Q: What is the target?

A: It is the sulfur carrier subunit of molybdopterin synthase from an unclassified Candidatus Bathyarchaeota archaeon, and the binder is a nanobody. The effects on binding described here come from computation, not measurement.

Q: Here are the sequences, each numbered sequentially rather than by an antibody scheme.

Target: MSKIKIKLLGTLKWAAGKEQQEIEAPESINVGELLESLAVNSSRMKSILGKNIIANSRPNMIILINEVEIGLLEGLNTDLLDGDTLTLIPTAHGG

Starting binder: QVQLQESGGGLVQAGGSLRLSCAASGSNLSNSPMGWYRQAPGKQREFVAISAPRTIRYAGSVKGRFTISRDNAKNTVYLQMNSLEPEDTAVYYCNVYRSLVNYWGQGTQVTVSA

A model of the two together, with the target as the first chain:
Amino acid sequence: MSKIKIKLLGTLKWAAGKEQQEIEAPESINVGELLESLAVNSSRMKSILGKNIIANSRPNMIILINEVEIGLLEGLNTDLLDGDTLTLIPTAHGG
Amino acid sequence: QVQLQESGGGLVQAGGSLRLSCAASGSNLSNSPMGWYRQAPGKQREFVAISAPRTIRYAGSVKGRFTISRDNAKNTVYLQMNSLEPEDTAVYYCNVYRSLVNYWGQGTQVTVSA
């Protein structure tokens, strides 16, 4: 298991009710899989995240791993490792 | 809550094959990663394989020998283990990752004799 910190900014913080949380995830989970898990059982989170799950940060969200935009890595297929911080930042259309 | 039950473990000679099954109870698991971990005595639990909606991944030590598959209609994940080696001896655990929570089965023993 990997320990991942999730930071949610803007509308995502409001939808989740918290800015940060630490979770345990499978070692081979990638960004896309984590986002889908984050959206489960929350229609508000699913609505916001669903617009970006197929496309990475371009549409209306910047996604960072350890302050590095995933577009500079493998996009949604980027693996999450133990100790990583995933930061989700809505863009100009979401704040 | 997700409930998991593994089956298909047993004793097999080196070079043999086994097929593990894990039946999950719960609604709408088709988008949840499901996978297999294993734990040998005195060692930490280690990753074996995961079936996610768009990707399948294996630990390097099992790649080419093990195949993960799933039947979403039955909420069941399978692990076909071929060319088994004594080093594959462990308790194999099914895992489902849903809503940021890991769910685990009770485990099934796989023993590979020389």

Where is the site?

A: It spans the target's strand at Ile23 to Ala25, the loop from Pro26 to Asn30 and the following helix, including Glu33, Ser37 and Val40. The binder's CDR3 lies between strand and helix, CDR2 meets loop and helix, and framework residues touch the loop and the target's Met1. Each mutant is made from, and compared with, the best binder so far, called the template.

Q: Does A52G/T55H undermine what the starting design does well?

A: No, it is predicted to build on it, and becomes the template. In CDR2, Ala52 packs on the target's Glu33, which Gly52 only grazes. Thr55 hardly reaches the target, whereas His55 packs against its Asn30 and hydrogen-bonds to it. That bond may help, but the two mutations' effects cannot be separated.

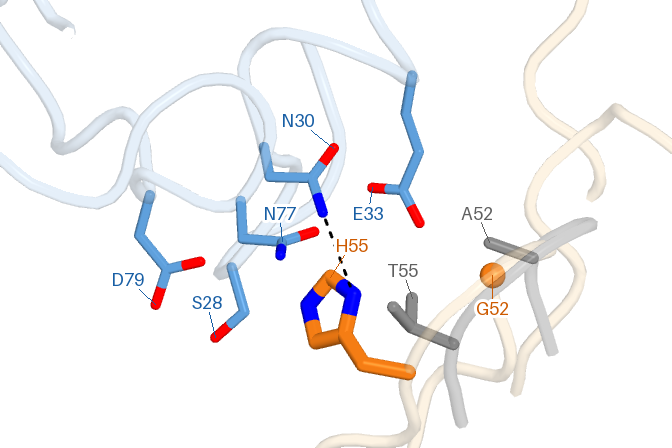
T55H and A52G near the target's Asn30 and Glu33, with old side chains gray, new ones orange and target residues blue. Each close-up shows one of several predicted models, with close polar atoms joined by dashes; the description keeps to bonds found in a majority of the models.

Q: How would you describe the impact of R57K/N102F on binding?

A: Negative, by prediction. Lys57 in CDR2 still contacts the target's Ser28 but lacks arginine's salt bridge to Asp79. In CDR3, Phe102 spreads over the target's Glu24 to Pro26 but cannot make asparagine's hydrogen bond to the Glu24 backbone. The added packing apparently fails to repay these polar losses.

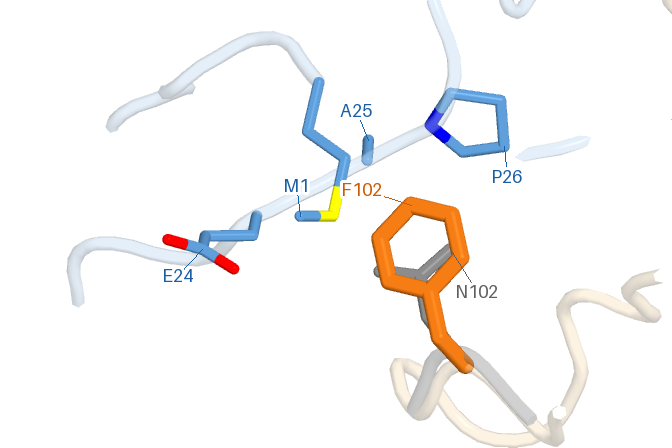
N102F beside the target's Met1, Glu24, Ala25 and Pro26.

Q: Is it true, as my colleague thinks, that Y97D/S99F binds more poorly than the template?

A: Yes, it is predicted to be far worse, with no reliable binding arrangement. In CDR3, Tyr97 rests on the target's Ala25, Pro26, Ile29 and Leu34, a greasy patch where burying aspartate should be costly. Phe99 also removes serine's hydrogen bond to the target's Asn41 and may crowd the helix.

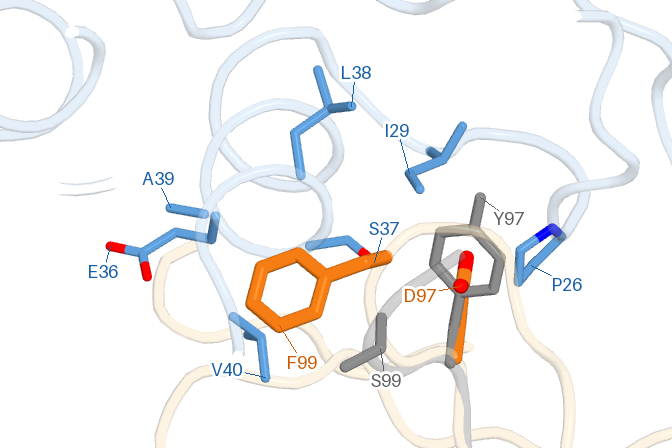
Y97D and S99F laid onto the template's pose, near the target's Pro26, Ile29, Ser37 and Val40.

Q: Does R98V undermine the template?

A: Yes, predicted binding is weaker. Arg98 in CDR3 packs on the target's Val40, and the shorter valine scarcely reaches it. Arginine's long side chain seems useful here even without a salt bridge.

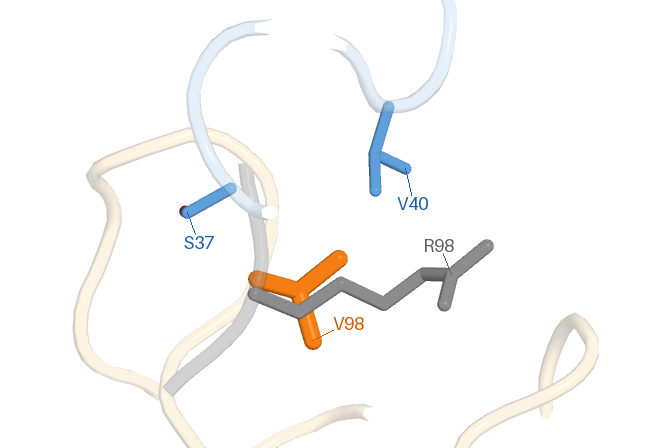
R98V near the target's Ser37 and Val40.

Q: What is the impact of Y97L/R98V/N102S?

A: Negligible, most likely, in the predictions, so the template stays. Leu97 covers less than tyrosine but still packs on the target's Ile29 and Ser37, and Ser102 preserves the hydrogen bond to its Glu24 backbone. Val98 again makes little contact. Since R98V alone is worse, the other mutations may compensate.

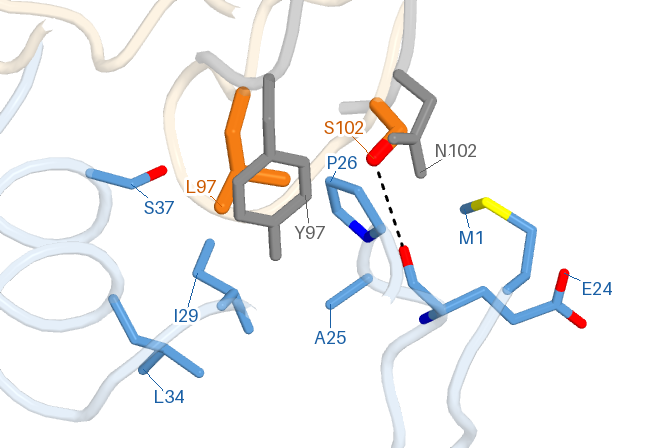
Y97L and N102S by the target's Glu24, Ile29 and Ser37.

Q: My colleague expects P33R/H55Y/S99L to bind more poorly. Is that so?

A: Yes, the prediction is much worse, and no dependable pose emerges. The binder's Pro33 in CDR1 packs on the target's Glu33, while His55 and Ser99 hydrogen-bond to its Asn30 and Asn41. All three replacements are larger, so crowding is plausible, but none can be singled out.

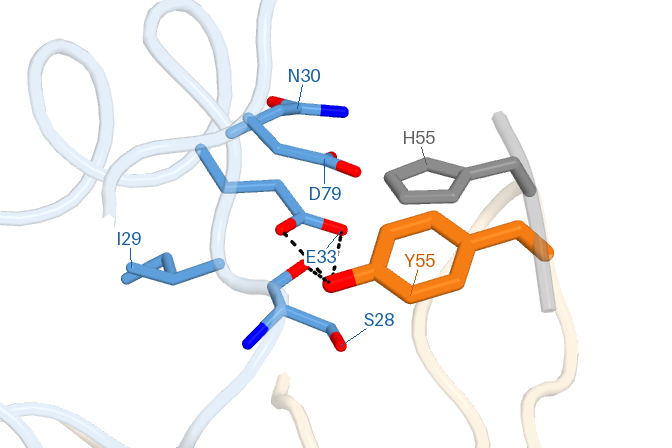
H55Y near the target's Ser28, Asn30 and Glu33.

Q: Does L100Y undercut what the template does well?

A: Yes, severely: the model no longer places the binder with confidence. Leu100 in CDR3 nestles among the target's Ile23, Ser37 and Leu38. A rigid ring with a polar tip is probably too large for that hydrophobic niche.

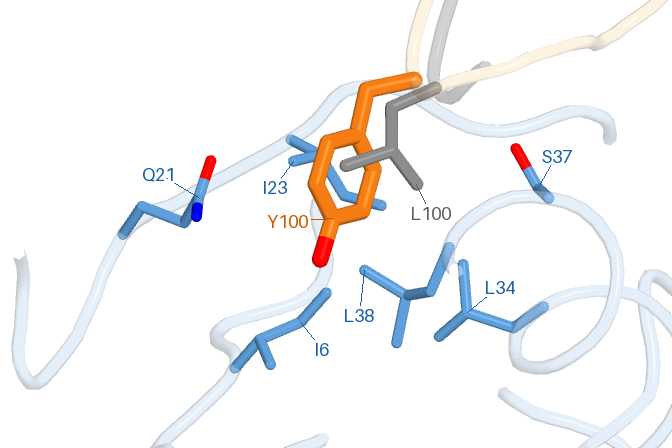
L100Y among the target's Ile6, Ile23, Ser37 and Leu38.

Q: How does R98K/L100F affect binding?

A: Very negatively, by prediction, again leaving the pose uncertain. The mutated residues are those packing on the target's Val40 and between its Ile23 and Leu38. Lys98 may contribute, but the resemblance to L100Y suggests that a ring fits poorly at 100 even without a hydroxyl.

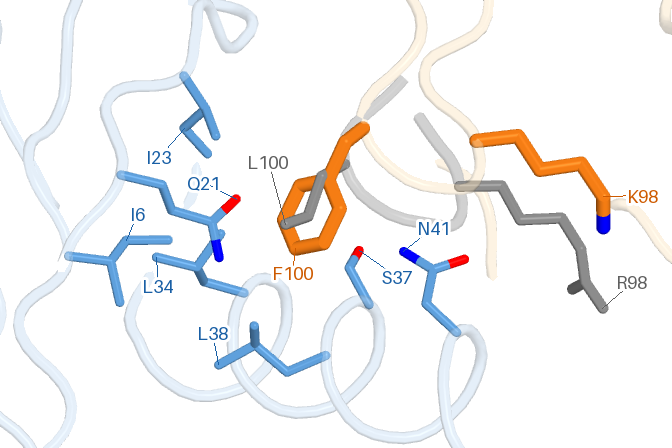
L100F and R98K near the target's Ile23, Leu38 and Asn41.

Q: Is N31A/N102R a poorer binder, as my colleague suspects?

A: Yes, far poorer in the model, which finds no convincing complex. Asn31 in CDR1 packs on the target's Glu36, and alanine has less reach. Arg102 replaces the compact residue bonded to the target's Glu24 backbone with a long, charged one. Either could be responsible.

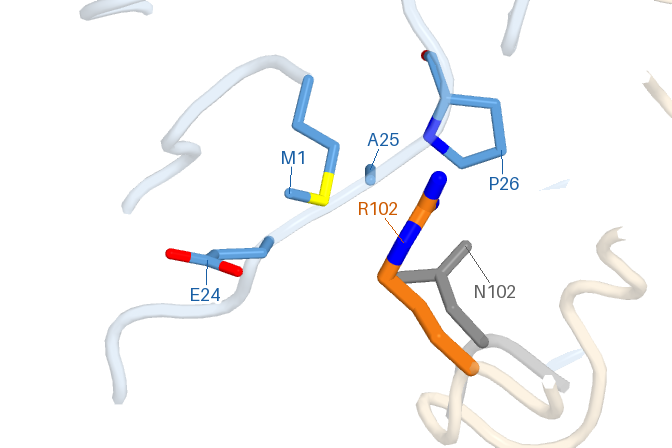
N102R beside the target's Met1, Glu24 and Pro26.

Q: Does R57I/N95P undermine the template?

A: Yes, heavily, with no trustworthy pose predicted. Ile57 cannot form arginine's salt bridge to the target's Asp79. Asn95 only brushes the target's Met1 and Pro26, but proline lacks a backbone NH and may distort the strand leading into CDR3.

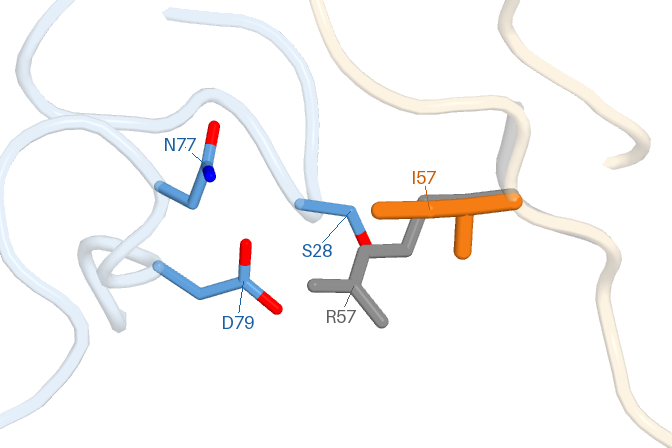
R57I laid onto the template's pose, near the target's Ser28, Asn77 and Asp79.

Q: How would you describe the effect of R57Y?

A: Negative, according to the prediction. Tyr57 keeps the packing on the target's Ser28 but loses the salt bridge to Asp79, and a new bond from the binder's His55 to the target's Glu33 does not make up for it. With the lysine and isoleucine mutants, this suggests a preference for arginine's reach and charge.

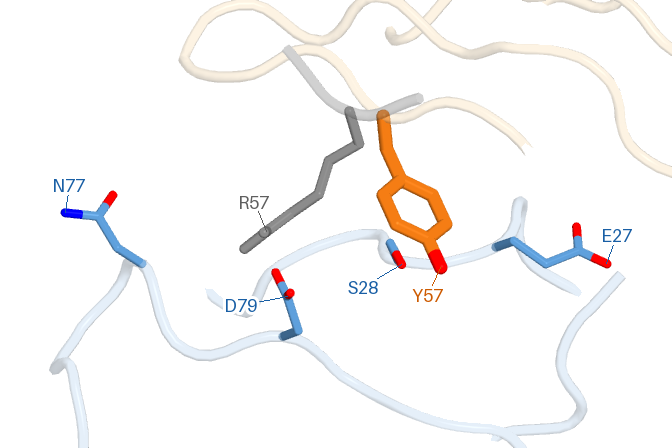
R57Y near the target's Ser28 and Asp79.

Q: My colleague thinks G52E/R54D binds more poorly than the template. Does it?

A: Yes, it is predicted to bind less well, and in a different pose. Gly52 and Arg54 make only glancing contact with the target's Glu33 and Asn77. After the shift, Glu52 hydrogen-bonds to the target's Asn66 but sits near its like-charged Asp84, and Asp54 has no stable partner. The acidic original site plausibly repels the new carboxylates.

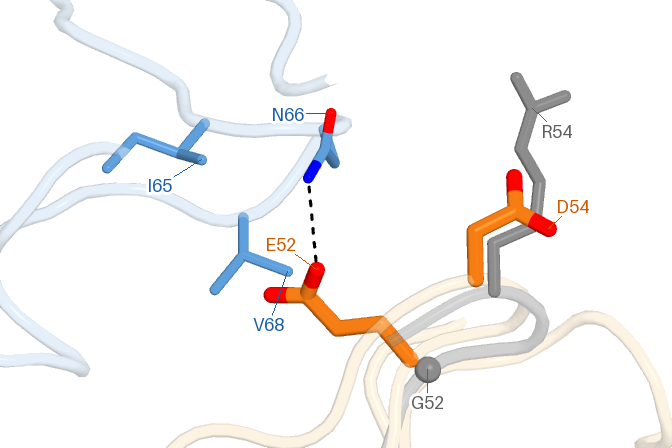
G52E and R54D, with the old binder laid onto the new pose, near the target's Ile65, Asn66 and Val68.

Q: Does S99G undermine the template's strengths?

A: No, it improves predicted binding and becomes the template. Gly99 keeps the backbone hydrogen bond to the target's Ser37 while giving up serine's contacts with Val40 and Asn41. The contacts do not explain the gain; perhaps glycine lets CDR3 bend more comfortably against the helix.

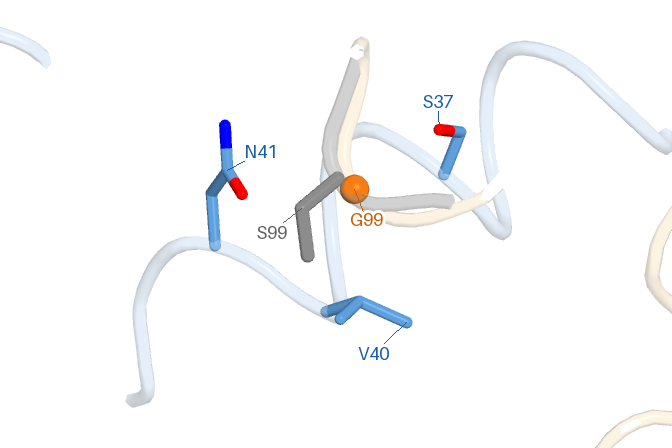
S99G beside the target's Ser37, Val40 and Asn41.

Q: What impact does H55G/N95F/Y97F have?

A: A positive one, by prediction, and all three carry forward. Phe95 packs on the target's Pro26, which asparagine only skims. Phe97 keeps tyrosine's contacts and adds the target's Ile23. Gly55 gives up packing on the target's Asn30, which the binder's Arg54 takes over, and Leu100 reaches the target's Ile6. Fuller hydrophobic coverage is a plausible reason, though no single mutation can be credited.

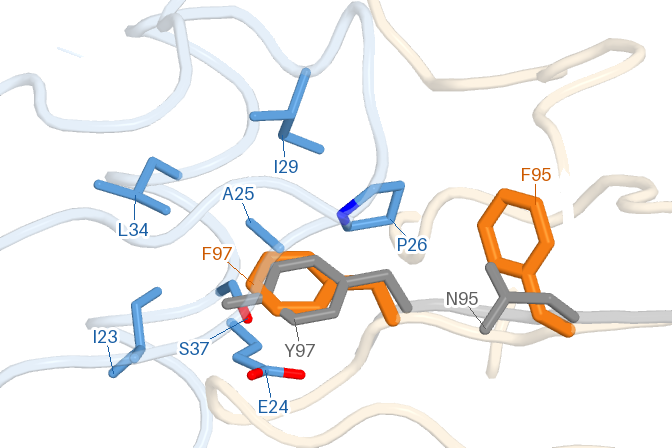
Y97F and N95F against the target's Ile23, Pro26, Ile29 and Leu34.

Q: Is my colleague right that P33V weakens binding?

A: No, predicted binding is comparable, and the template stays. The binder's Val33 keeps proline's packing on the target's Glu33 but loses Ile29. Either compact, nonpolar residue seems to serve.

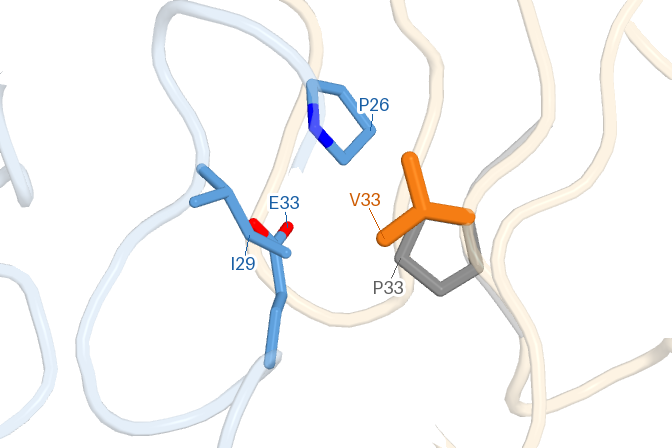
P33V near the target's Pro26, Ile29 and Glu33.

Q: Does N31S/R54K undermine the template?

A: No, it keeps pace in the predictions without replacing it. Ser31 largely loses asparagine's contact with the target's Glu36. Lys54 still packs on the target's Asn30 and Glu33, and trades arginine's hydrogen bond to Asn77 for a salt bridge to Asp79. Both basic residues appear to suit this acidic surface.

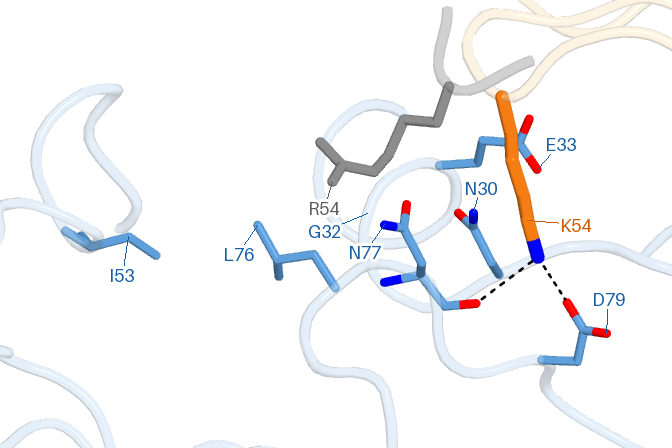
R54K near the target's Asn30, Glu33, Asn77 and Asp79.

Q: How would you describe the impact of G52Y/R98V/G99Q?

A: Strongly negative, by prediction. Tyr52 adds hydrogen bonds to the backbone of the target's Pro26 loop, and Gln99 adds one to its Val40 backbone. But Val98 loses its packing on Val40, and the binder's Pro33, Arg54 and Leu100 each lose a contact. Filling both glycine positions may displace their neighbours, on top of the cost of R98V.

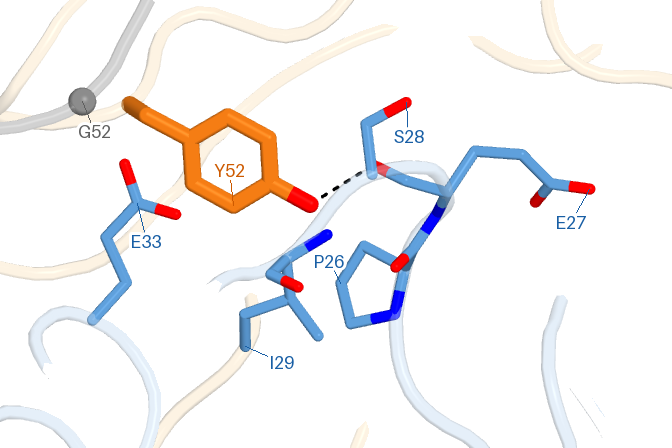
G52Y against the target's Pro26, Glu27, Ile29 and Glu33.

Q: Does I50V/L100S bind more poorly, as my colleague believes?

A: Yes, much more poorly in the model. Val50 in CDR2 loses isoleucine's packing on the target's Pro26. Ser100 keeps the backbone hydrogen bond to the target's Ser37 but leaves Ile6, Ile23 and Leu38 uncovered. Emptying that niche is probably costly, though Val50 may share the blame.

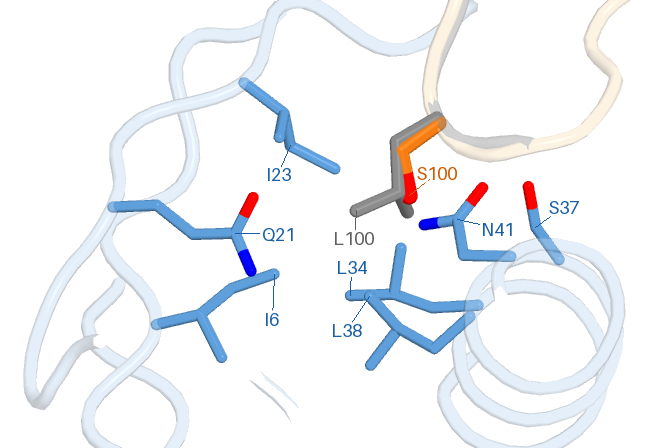
L100S among the target's Ile6, Ile23, Ser37 and Leu38.

Q: Does F95L undermine the template?

A: No, predicted binding holds level, and Phe95 stays. Leucine packs on the target's Pro26 as phenylalanine does, so an aromatic ring seems unnecessary here.

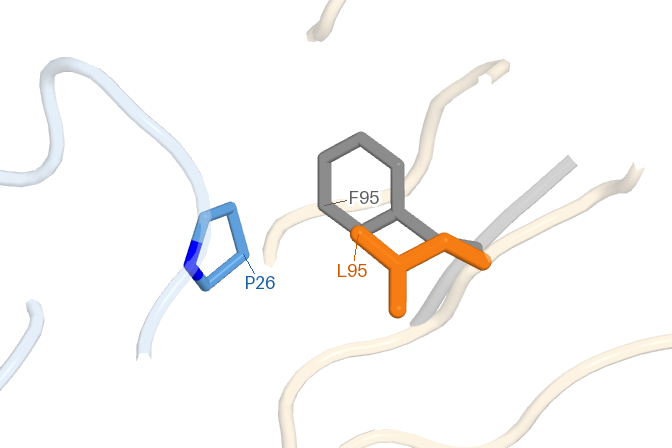
F95L beside the target's Pro26.

Q: Which design comes out best?

A: The one carrying A52G/T55G/N95F/Y97F/S99G. It is predicted to bind far better than the starting design, with a confidently modelled interface.

Final binder: QVQLQESGGGLVQAGGSLRLSCAASGSNLSNSPMGWYRQAPGKQREFVAISGPRGIRYAGSVKGRFTISRDNAKNTVYLQMNSLEPEDTAVYYCFVFRGLVNYWGQGTQVTVSA

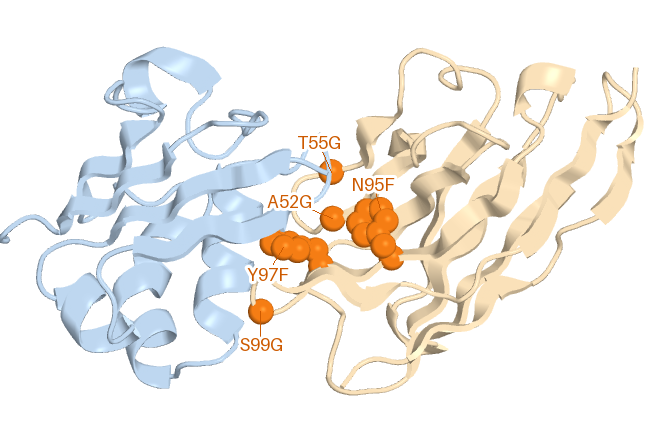
The final complex, with the target pale blue, the binder pale orange and side chains that differ from the start as orange spheres.

Q: What does this target want from a binder?

A: The predictions favor a hydrophobic CDR3 with closely fitted side chains. That means leucine at 100 for the target's Ile6, Ile23 and Leu38, a large hydrophobic residue such as phenylalanine at 97 over its Ile29 and Leu34, and phenylalanine or leucine at 95, joining the binder's Ile50 on Pro26. They also favor Arg98 against the target's Val40, glycine at 99 with its backbone bonded to Ser37, and a small polar residue at 102 for the Glu24 backbone.

In CDR2, they favor positive charge facing the target's Glu33 and Asp79, with arginine at 57 and arginine or lysine at 54. The best design has glycine at 52 and 55, though neither is tested alone.

They argue against a ring at 100, valine at 98 and tyrosine at 57. From combined mutations, and so less certainly, they also disfavor serine at 100, acids at 52, 54 or 97, proline at 95 and bulky residues at 52, 99 or 102.